Target, small acid-soluble spore protein H from Bacillales: MNTQRAKEIAESPRMIHVTYNGMPIFIQHVDEEQDMARIYPLDNPEHEQEVPVRQLKEENKEHF

Starting antibody Fv: VH: QVQLVQSGAEVKKPGASVKVSCKASGYTFTDFVIHWVRQAPGQGLEWMGYIIPLLGFIKYNEKFKGKATMTSDTSASTAYMELSSLRSDDTAVYYCARSRKLRTGLNYWGQGTTVTVSS VL: DIVMTQSPSTLSASVGDRVTITCKASQSVSDELAWYQQKPGKAPKLLISDASSLASGVPSRFSGSGSGTEFTLTISSLQPDDFATYFCQQLRKLPFTFGQGTKLEIK

Here is the predicted structure of the unmutated complex.
């Protein structure tokens, strides 16, 4: 996804289904200058990592 | 207006089970995280776990694994918590609460469900 | 588990006073700390999220500060509605533990 959309998702009042390499995640913060995002898994919120925003995928409607 | 409305008070004997419901209204149930928190009489607050209804993720505080079972019914916009093998020290008020994300404060709370376990 | 220790356990104060409640974490929780107010027989109410962000509808006399291991909740001019028990909660590491509470009583 692009950095603008990632920032919109990170600031959204509602949950939007995003994956990193197929893993469902929350976006904690987006660094617009570096095009990087701090993310954490839905089932393991302690394990934050920083990844390129372009590697994040918005999943439109489906979950399981 | 966001509301979490819980089921009514329960009085149980040791060894029984109880299932507490938490019905959400005023928002899309699958857009947020539901937490469960308990408060024993005269005591502080104790975090029990969360459920993410959108994807069915559940995480328990290790202290409550085997005691609590959390579920949700998205068609009814309702979260549930079942407590099994009740003991007198399970006597508490049980709250459901909503957060936007996992690492943020719990901004909406149910009214609480009093569960009393006595012989 | 991260242990959250509040001080004082009980605080007596008068309307108009400035009061401060402290919450200490056994290890760093960054800014991932919330404050709650609870009145007898009622559910807790969120006051502060992310250490210092005032929740919607909370009066501006409430403020939060701190990061890492030490946090404060301040009420700049105590009102009658503020007599309650206050809890902090860390949201950095599972389980998301609460402090033991601080009871704010009228003098």
């Amino acid at each position: 996804m692009n950095t603008q959309r990632a920032k919109e998702i990170a600031e959204s009042p509602r949950m939007i289904h995003v994956t990193y390499n197929g893993m469902p995640i929350f976006i904690q913060h987006v660094d617009e200058e570096q095009d990087m995002a701090r993310i954490y898994p839905l089932d393991n919120p302690e394990h934050e990592q920083e990844v390129p925003v372009r590697q994040l995928k918005e999943e439109n409607k489906e979950h399981f | 207006q966001v509301q979490l409305v819980q089921s009514g008070a329960e009085v149980k004997k040791p060894g029984a089970s109880v299932k507490v419901s938490c019905k959400a209204s005023g928002y899309t149930f699958t857009d947020f995280v539901i937490h469960w928190v308990r408060q024993a009489p005269g005591q502080g607050l104790e975090w029990m776990g969360y459920i993410i209804p959108l994807l069915g993720f559940i995480k328990y505080n290790e202290k409550f694994k085997g005691k609590a079972t959390m579920t949700s019914d998205t068609s009814a916009s309702t979260a549930y918590m079942e407590l099994s093998s009740l003991r007198s020290d399970d006597t508490a008020v049980y709250y459901c609460a909503r957060s936007r994300k996992l690492r943020t404060g719990l901004n909406y709370w149910g009214q609480g469900t009093t569960v009393t376990v006595s012989s | 588990d991260i242990v959250m220790t509040q001080s004082p356990s009980t605080l007596s104060a008068s309307v108009g006073d400035r009061v401060t409640i402290t919450c200490k974490a056994s290890q760093s929780v960054s800014d991932e700390l919330a404050w709650y107010q609870q009145k007898p027989g009622k559910a807790p109410k969120l006051l502060i999220s992310d250490a210092s962000s005032l929740a919607s509808g909370v009066p501006s006399r409430f403020s939060g500060s701190g990061s890492g291991t030490e946090f404060t909740l301040t009420i700049s001019s105590l009102q009658p509605d503020d007599f309650a028990t206050y809890f902090c909660q860390q949201l950095r590491k599972l389980p998301f533990t609460f402090g033991q509470g601080t009871k704010l009583e009228i003098k």

The site runs from the helical Ala10 and Glu11 through a loop bearing Pro13, Met15 and His17, across the strand residues Phe26, Gln28 and Tyr40, to an acidic loop spanning Leu42 to Glu48. Pro24, Lys61 and Phe64 also contribute. Binder residues carry H: (heavy) or L: (light) and are numbered sequentially along each chain; target residues have no prefix. None of these binders has been made or assayed, so all structures and outcomes are predictions.

## Mutant 1

H:Thr30 and H:Phe32 both go to Pro, H:Leu54 to Ile and H:Arg100 to Asp. Predicted binding is reduced relative to the start, which remains the incumbent. In CDR-H3, H:Arg100 hydrogen-bonds to the backbone of Ala10 and Ser12 and, like H:Phe32, rests against Pro13. Asp is short and cannot donate those bonds, and neither proline holds a contact. H:Ile54 only grazes Met15, so several losses may contribute.

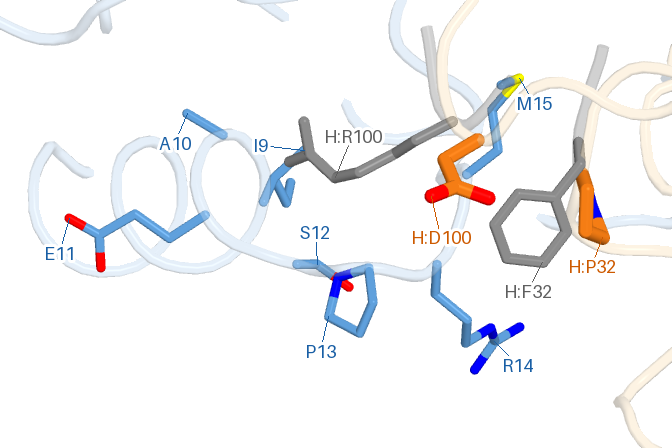
H:Arg100 to Asp and H:Phe32 to Pro near Ala10, Ser12 and Pro13, with old side chains gray, new ones orange and target residues blue. Here and below, any dashes link polar atoms that lie close in one sampled model; the text follows the consensus of the predictions, so the two can differ.

## Mutant 2

With H:Leu55 to Tyr and H:Arg103 to Glu, the modelled interface improves, and both are carried forward. The CDR-H2 tyrosine keeps leucine's contacts with His17, Pro24, Leu42 and Phe64, reaches Met15 and hydrogen-bonds to His17. A large ring with a polar tip seems to suit this mostly nonpolar patch. H:Glu103 hydrogen-bonds to Tyr40 but gives up Pro45 and the salt bridge to Glu48, which now pairs with L:Arg92. The two effects cannot be separated.

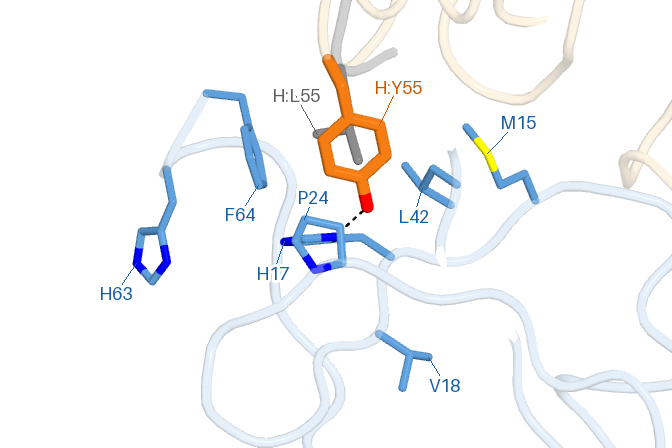
H:Leu55 to Tyr among Met15, His17, Pro24, Leu42 and Phe64.

## Mutant 3

The mutations are H:Thr28 to Ile, H:Leu54 to Ile, H:Tyr55 to Leu and L:Glu32 to Asp. Predicted binding is greatly reduced. H:Leu55 retains only packing against His17, and CDR-H1 loses the hold of H:Asp31 on Met15 and Lys61, although H:Ile28 gains Arg14. H:Ile54 keeps the same partners, and L:Asp32 still places negative charge near Glu48. The emptier patch around H:55 is a plausible contributor.

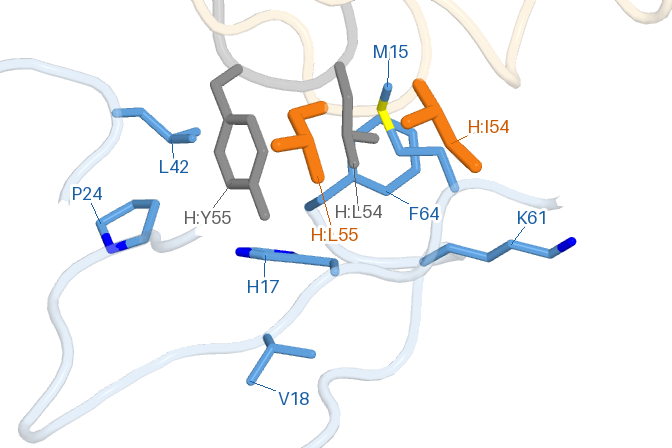
H:Tyr55 to Leu and H:Leu54 to Ile beside Met15, His17 and Lys61.

## Mutant 4

H:Tyr55 to Asn comes with H:Arg100 to Glu, and the modelled interface deteriorates sharply. No reliable pose emerges, so the new contacts are unknown. Asn is probably too small to replace the ring, and Glu cannot donate arginine's hydrogen bonds to the Ala10 and Ser12 backbone.

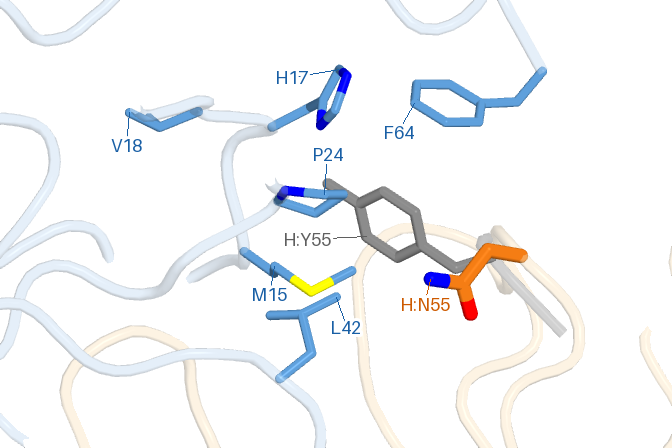
H:Tyr55 to Asn, overlaid on the incumbent's pose near His17, Pro24 and Phe64.

## Mutant 5

This mutant combines H:Thr30 to Gly, H:Tyr50 to Phe, L:Arg92 to Val and L:Phe96 to Leu. Predicted binding is much reduced, and the binder cannot be placed with confidence. The mutations remove the hydroxyls that bond H:Thr30 to Lys61 and H:Tyr50 to the Leu42 backbone, the charge pairing L:Arg92 with Glu48, and the L:Phe96 ring against Pro45. Any of these could matter.

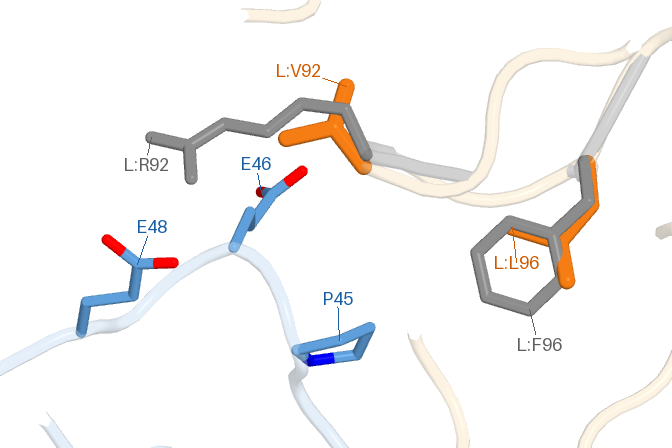
L:Arg92 to Val and L:Phe96 to Leu, overlaid on the incumbent's pose beside Pro45, Glu46 and Glu48.

## Mutant 6

H:Glu103 to Arg and L:Leu91 to Tyr together improve predicted binding, giving a new incumbent. The arginine lies along Gln28, Tyr40 and Pro45, makes backbone-mediated hydrogen bonds with them and forms a salt bridge with Glu48, at the price of sitting near Arg38. Nearby, H:Lys101 trades its bonds to the Ala10 and Ile27 backbone for one to Gln28. L:91 has no stable contact before or after, so the contacts point to arginine, though tyrosine may act indirectly.

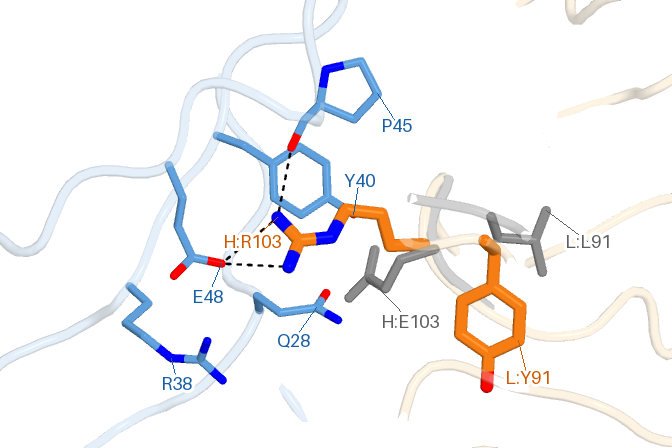
H:Glu103 to Arg and L:Leu91 to Tyr, with Gln28, Arg38, Tyr40, Pro45 and Glu48.

## Mutant 7

After H:Phe29 to Leu and H:Lys101 to Asn, the modelled interface deteriorates. The shorter Asn still touches Phe26 but lacks the hydrogen bond to Gln28. That may be the cost, although H:29, with no lasting target contact in either form, could alter the shape of CDR-H1.

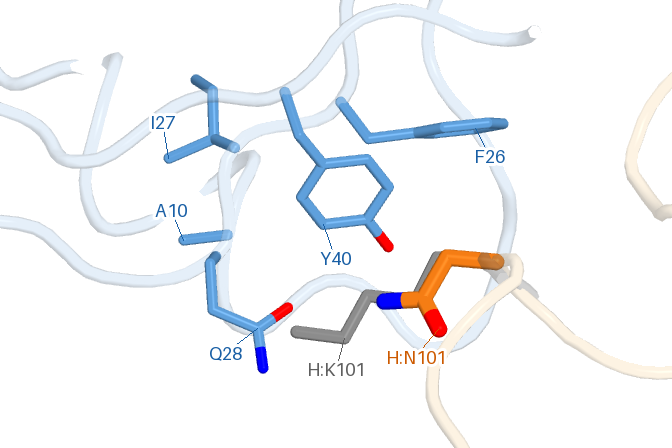
H:Lys101 to Asn beside Phe26 and Gln28.

## Mutant 8

H:Tyr55 to Asn is paired with H:Phe57 to Tyr. Predicted binding is strongly reduced. H:Tyr57 meets Leu42 and Asp43 just as Phe does, whereas H:Asn55 merely brushes Leu42 and Phe64 and loses Met15, His17 and Pro24. Poor filling of this patch is the likelier cause. H:Leu102 also loses its backbone bond to Tyr40.

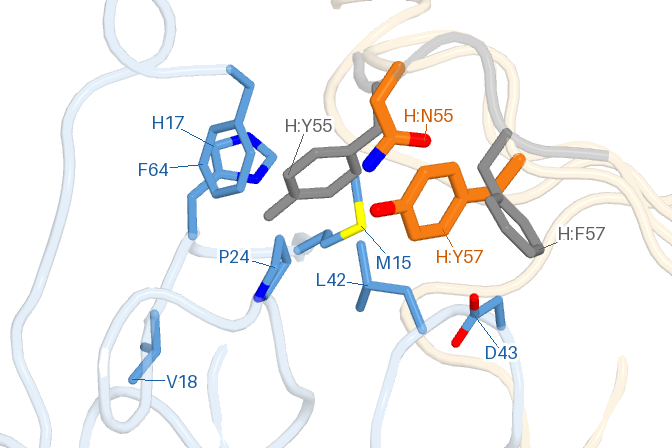
H:Tyr55 to Asn and H:Phe57 to Tyr near His17, Leu42, Asp43 and Phe64.

## Mutant 9

The set is H:Arg100 to Phe, H:Leu102 to Phe, H:Arg103 to Gln and L:Leu94 to Glu. The modelled interface deteriorates severely, leaving no trustworthy pose. Both CDR-H3 arginines are gone, and a ring may not fit where H:Leu102 nestles among Phe26, Tyr40, Leu42 and Pro45. L:Glu94 would also bring negative charge toward Glu46.

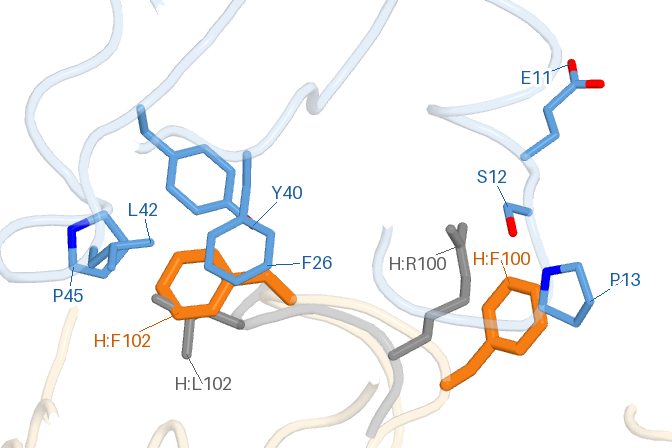
H:Arg100 to Phe and H:Leu102 to Phe, overlaid on the incumbent's pose near Pro13, Phe26 and Tyr40.

## Mutant 10

H:Tyr55 to Met with H:Arg103 to Val reduces predicted binding by a wide margin. Methionine covers Met15, His17 and Leu42 but misses Pro24, Phe64 and the hydrogen bond. Valine stays against Tyr40 and Pro45 without any of arginine's polar bonds. Hydrophobic contact alone appears insufficient for this pair of positions.

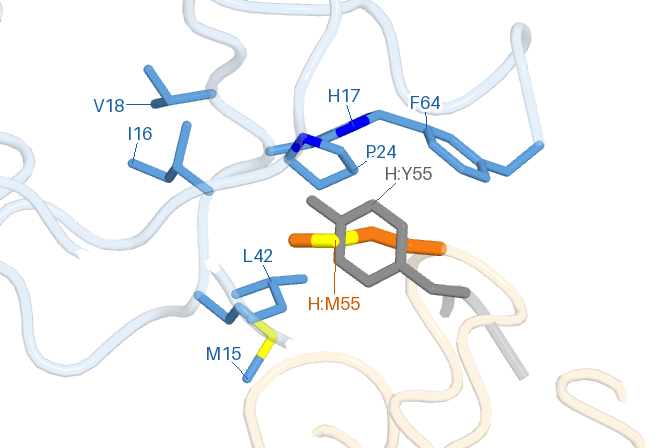
H:Tyr55 to Met among Met15, His17, Pro24, Leu42 and Phe64.

## Mutant 11

With H:Arg103 to Leu and L:Lys93 to Arg, the modelled interface deteriorates greatly. Leucine preserves the packing and the bonds made by its own backbone, but loses the hydrogen bond to Pro45 and the salt bridge to Glu48. This suggests that arginine's charged tip matters at H:103. A new salt bridge from L:Arg93 in CDR-L3 to Glu46 does not rescue the mutant.

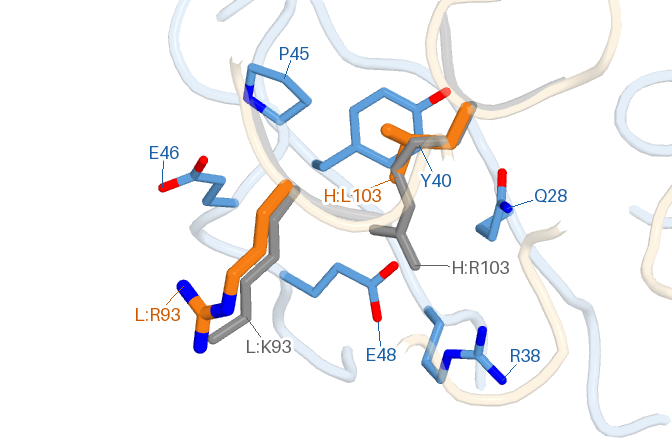
H:Arg103 to Leu and L:Lys93 to Arg beside Tyr40, Pro45, Glu46 and Glu48.

## Mutant 12

The mutations are H:Tyr50 to Trp, H:Leu54 to Trp, H:Arg100 to Tyr and H:Arg103 to Phe. Predicted binding is reduced. Every ring finds a partner: H:Trp50 meets Pro45, H:Trp54 meets Lys61 and Phe64, H:Tyr100 meets Pro13, and H:Phe103 meets Tyr40 and Pro45. However, hydrogen bonds to the backbone of Ala10, Ser12, Leu42 and Pro45 disappear, as does the H:103 salt bridge. Bulk seems a poor exchange for them.

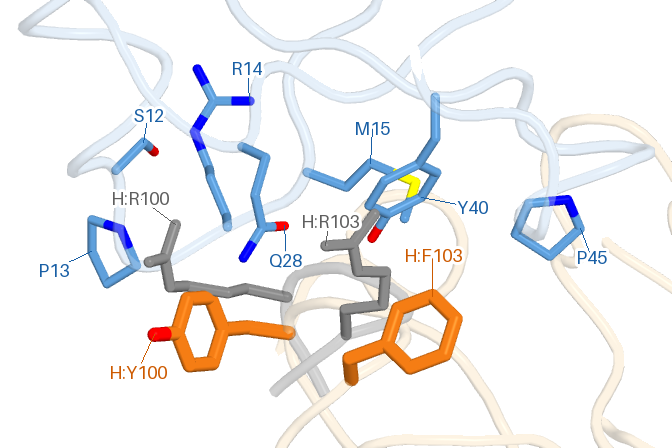
H:Arg100 to Tyr and H:Arg103 to Phe near Pro13, Tyr40 and Pro45.

## Mutant 13

H:Phe29 to Leu and H:Lys101 to Asn return, joined by H:Gly56 to Asp and L:Glu32 to Tyr. The modelled interface improves, and all four enter the incumbent. H:Asn101 again keeps only Phe26, and neither H:Leu29 nor H:Asp56 steadily touches the target. In CDR-L1, L:Tyr32 preserves glutamate's hydrogen bond to Gln28, while L:Phe96 gains contact with Pro45. H:Arg103 no longer sits close to Arg38 but loses its backbone bond to Tyr40.

Comparison with mutant 7 places the benefit in H:Asp56, L:Tyr32 or both. Removing a negative charge near the acidic loop may help, but the contacts do not settle this.

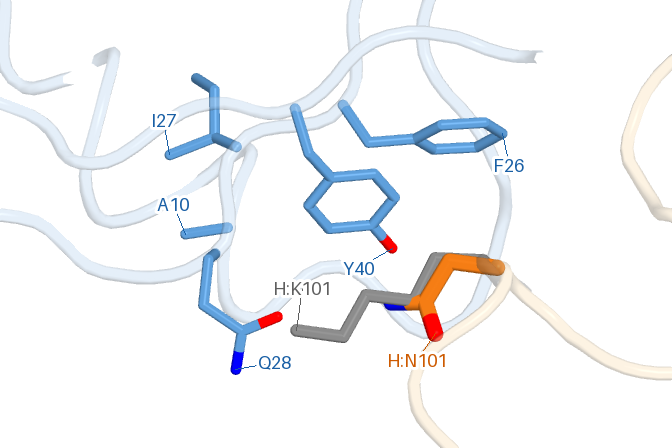
H:Lys101 to Asn with Phe26, Gln28 and Tyr40.

## Mutant 14

H:Phe32 to Ile, H:Leu102 to Tyr, H:Arg103 to Ile and L:Arg92 to Tyr leave predicted binding sharply reduced. H:Tyr102 keeps Phe26 but loses Tyr40, Leu42 and Pro45, perhaps because it is too large for leucine's niche. H:Ile103 holds only Tyr40, and H:Ile32 lets go of Pro13 and Arg14. L:Tyr92 still contacts Glu46, but without a salt bridge.

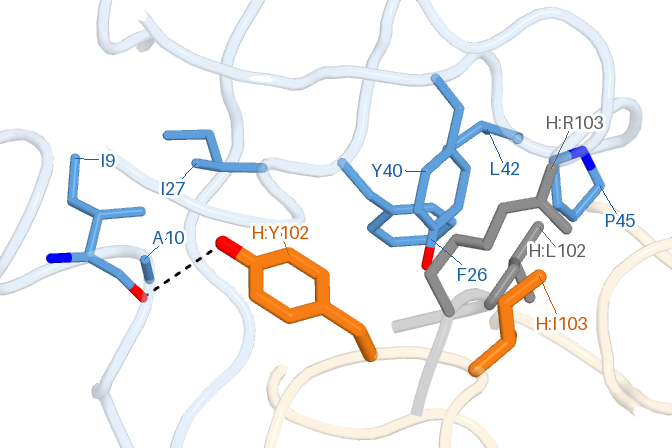
H:Leu102 to Tyr and H:Arg103 to Ile near Phe26, Tyr40 and Pro45, with the incumbent overlaid on the mutant's pose.

## Mutant 15

This mutant carries H:Tyr55 to Leu, H:Ile58 to Thr, H:Leu102 to Pro and H:Arg103 to Lys. The modelled interface deteriorates. Lysine bonds to the Pro45 backbone and pairs with Glu48, so it looks a reasonable substitute, and H:58 makes no firm contact either way. The likelier costs are H:Pro102, which touches only Tyr40, and H:Leu55, which loses Leu42, Phe64 and the hydrogen bond to His17.

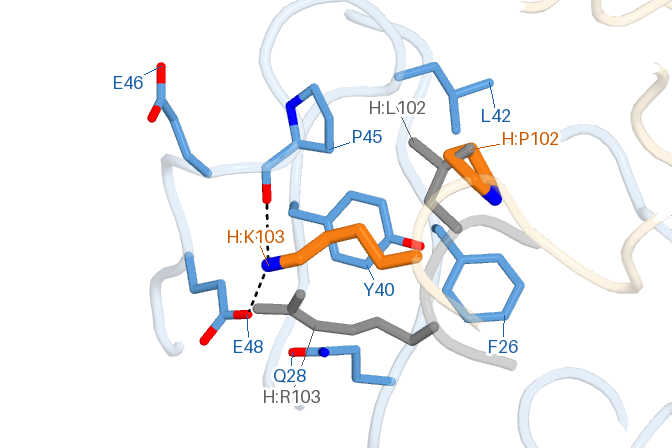
H:Arg103 to Lys and H:Leu102 to Pro beside Phe26, Tyr40, Pro45 and Glu48.

## Final design

Mutant 13 is the best overall: VH: QVQLVQSGAEVKKPGASVKVSCKASGYTLTDFVIHWVRQAPGQGLEWMGYIIPLYDFIKYNEKFKGKATMTSDTSASTAYMELSSLRSDDTAVYYCARSRNLRTGLNYWGQGTTVTVSS VL: DIVMTQSPSTLSASVGDRVTITCKASQSVSDYLAWYQQKPGKAPKLLISDASSLASGVPSRFSGSGSGTEFTLTISSLQPDDFATYFCQQYRKLPFTFGQGTKLEIK

It differs from the start by H:Leu29, H:Tyr55, H:Asp56, H:Asn101, L:Tyr32 and L:Tyr91. Its predicted binding is greatly improved, and its interface is modelled with confidence.

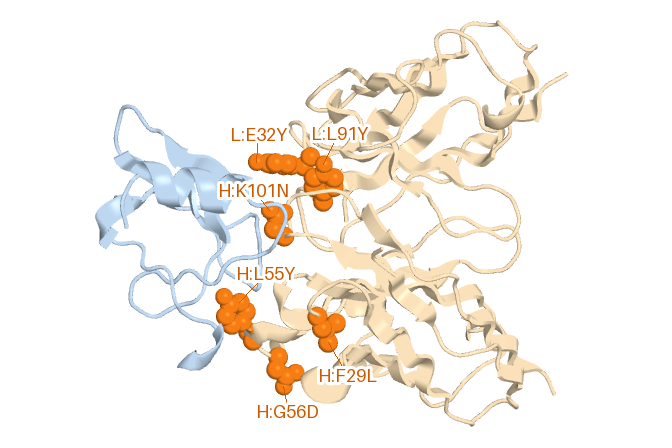
The final complex, with the target pale blue, the binder pale orange and side chains that differ from the start as orange spheres.

## What the predictions favor

CDR-H2 and CDR-H3 carry most of the interface. The predictions favor Tyr at H:55, spanning Pro24, Leu42 and Phe64 while bonding to His17, and a compact hydrophobic Leu at H:102 against Phe26, Tyr40, Leu42 and Pro45. They favor long, positive hydrogen-bond donors on either side: H:Arg100 for the Ala10 and Ser12 backbone, and H:Arg103 lying along Tyr40 and bonding to the Pro45 backbone. Around this core, the best design keeps H:Phe32 on Pro13, the H:Tyr50 hydroxyl on the Leu42 backbone, and complementary charges, with H:Asp31 facing Arg14 and Lys61 and L:Arg92 facing Glu46.

The predictions argue against smaller side chains at H:55, acids or aromatics at H:100, aromatics or proline at H:102, and uncharged residues at H:103. Every mutant changes several positions, so these preferences are inferred from recurring patterns. The broadest is to avoid trading hydrogen bonds to the target's backbone for hydrophobic bulk.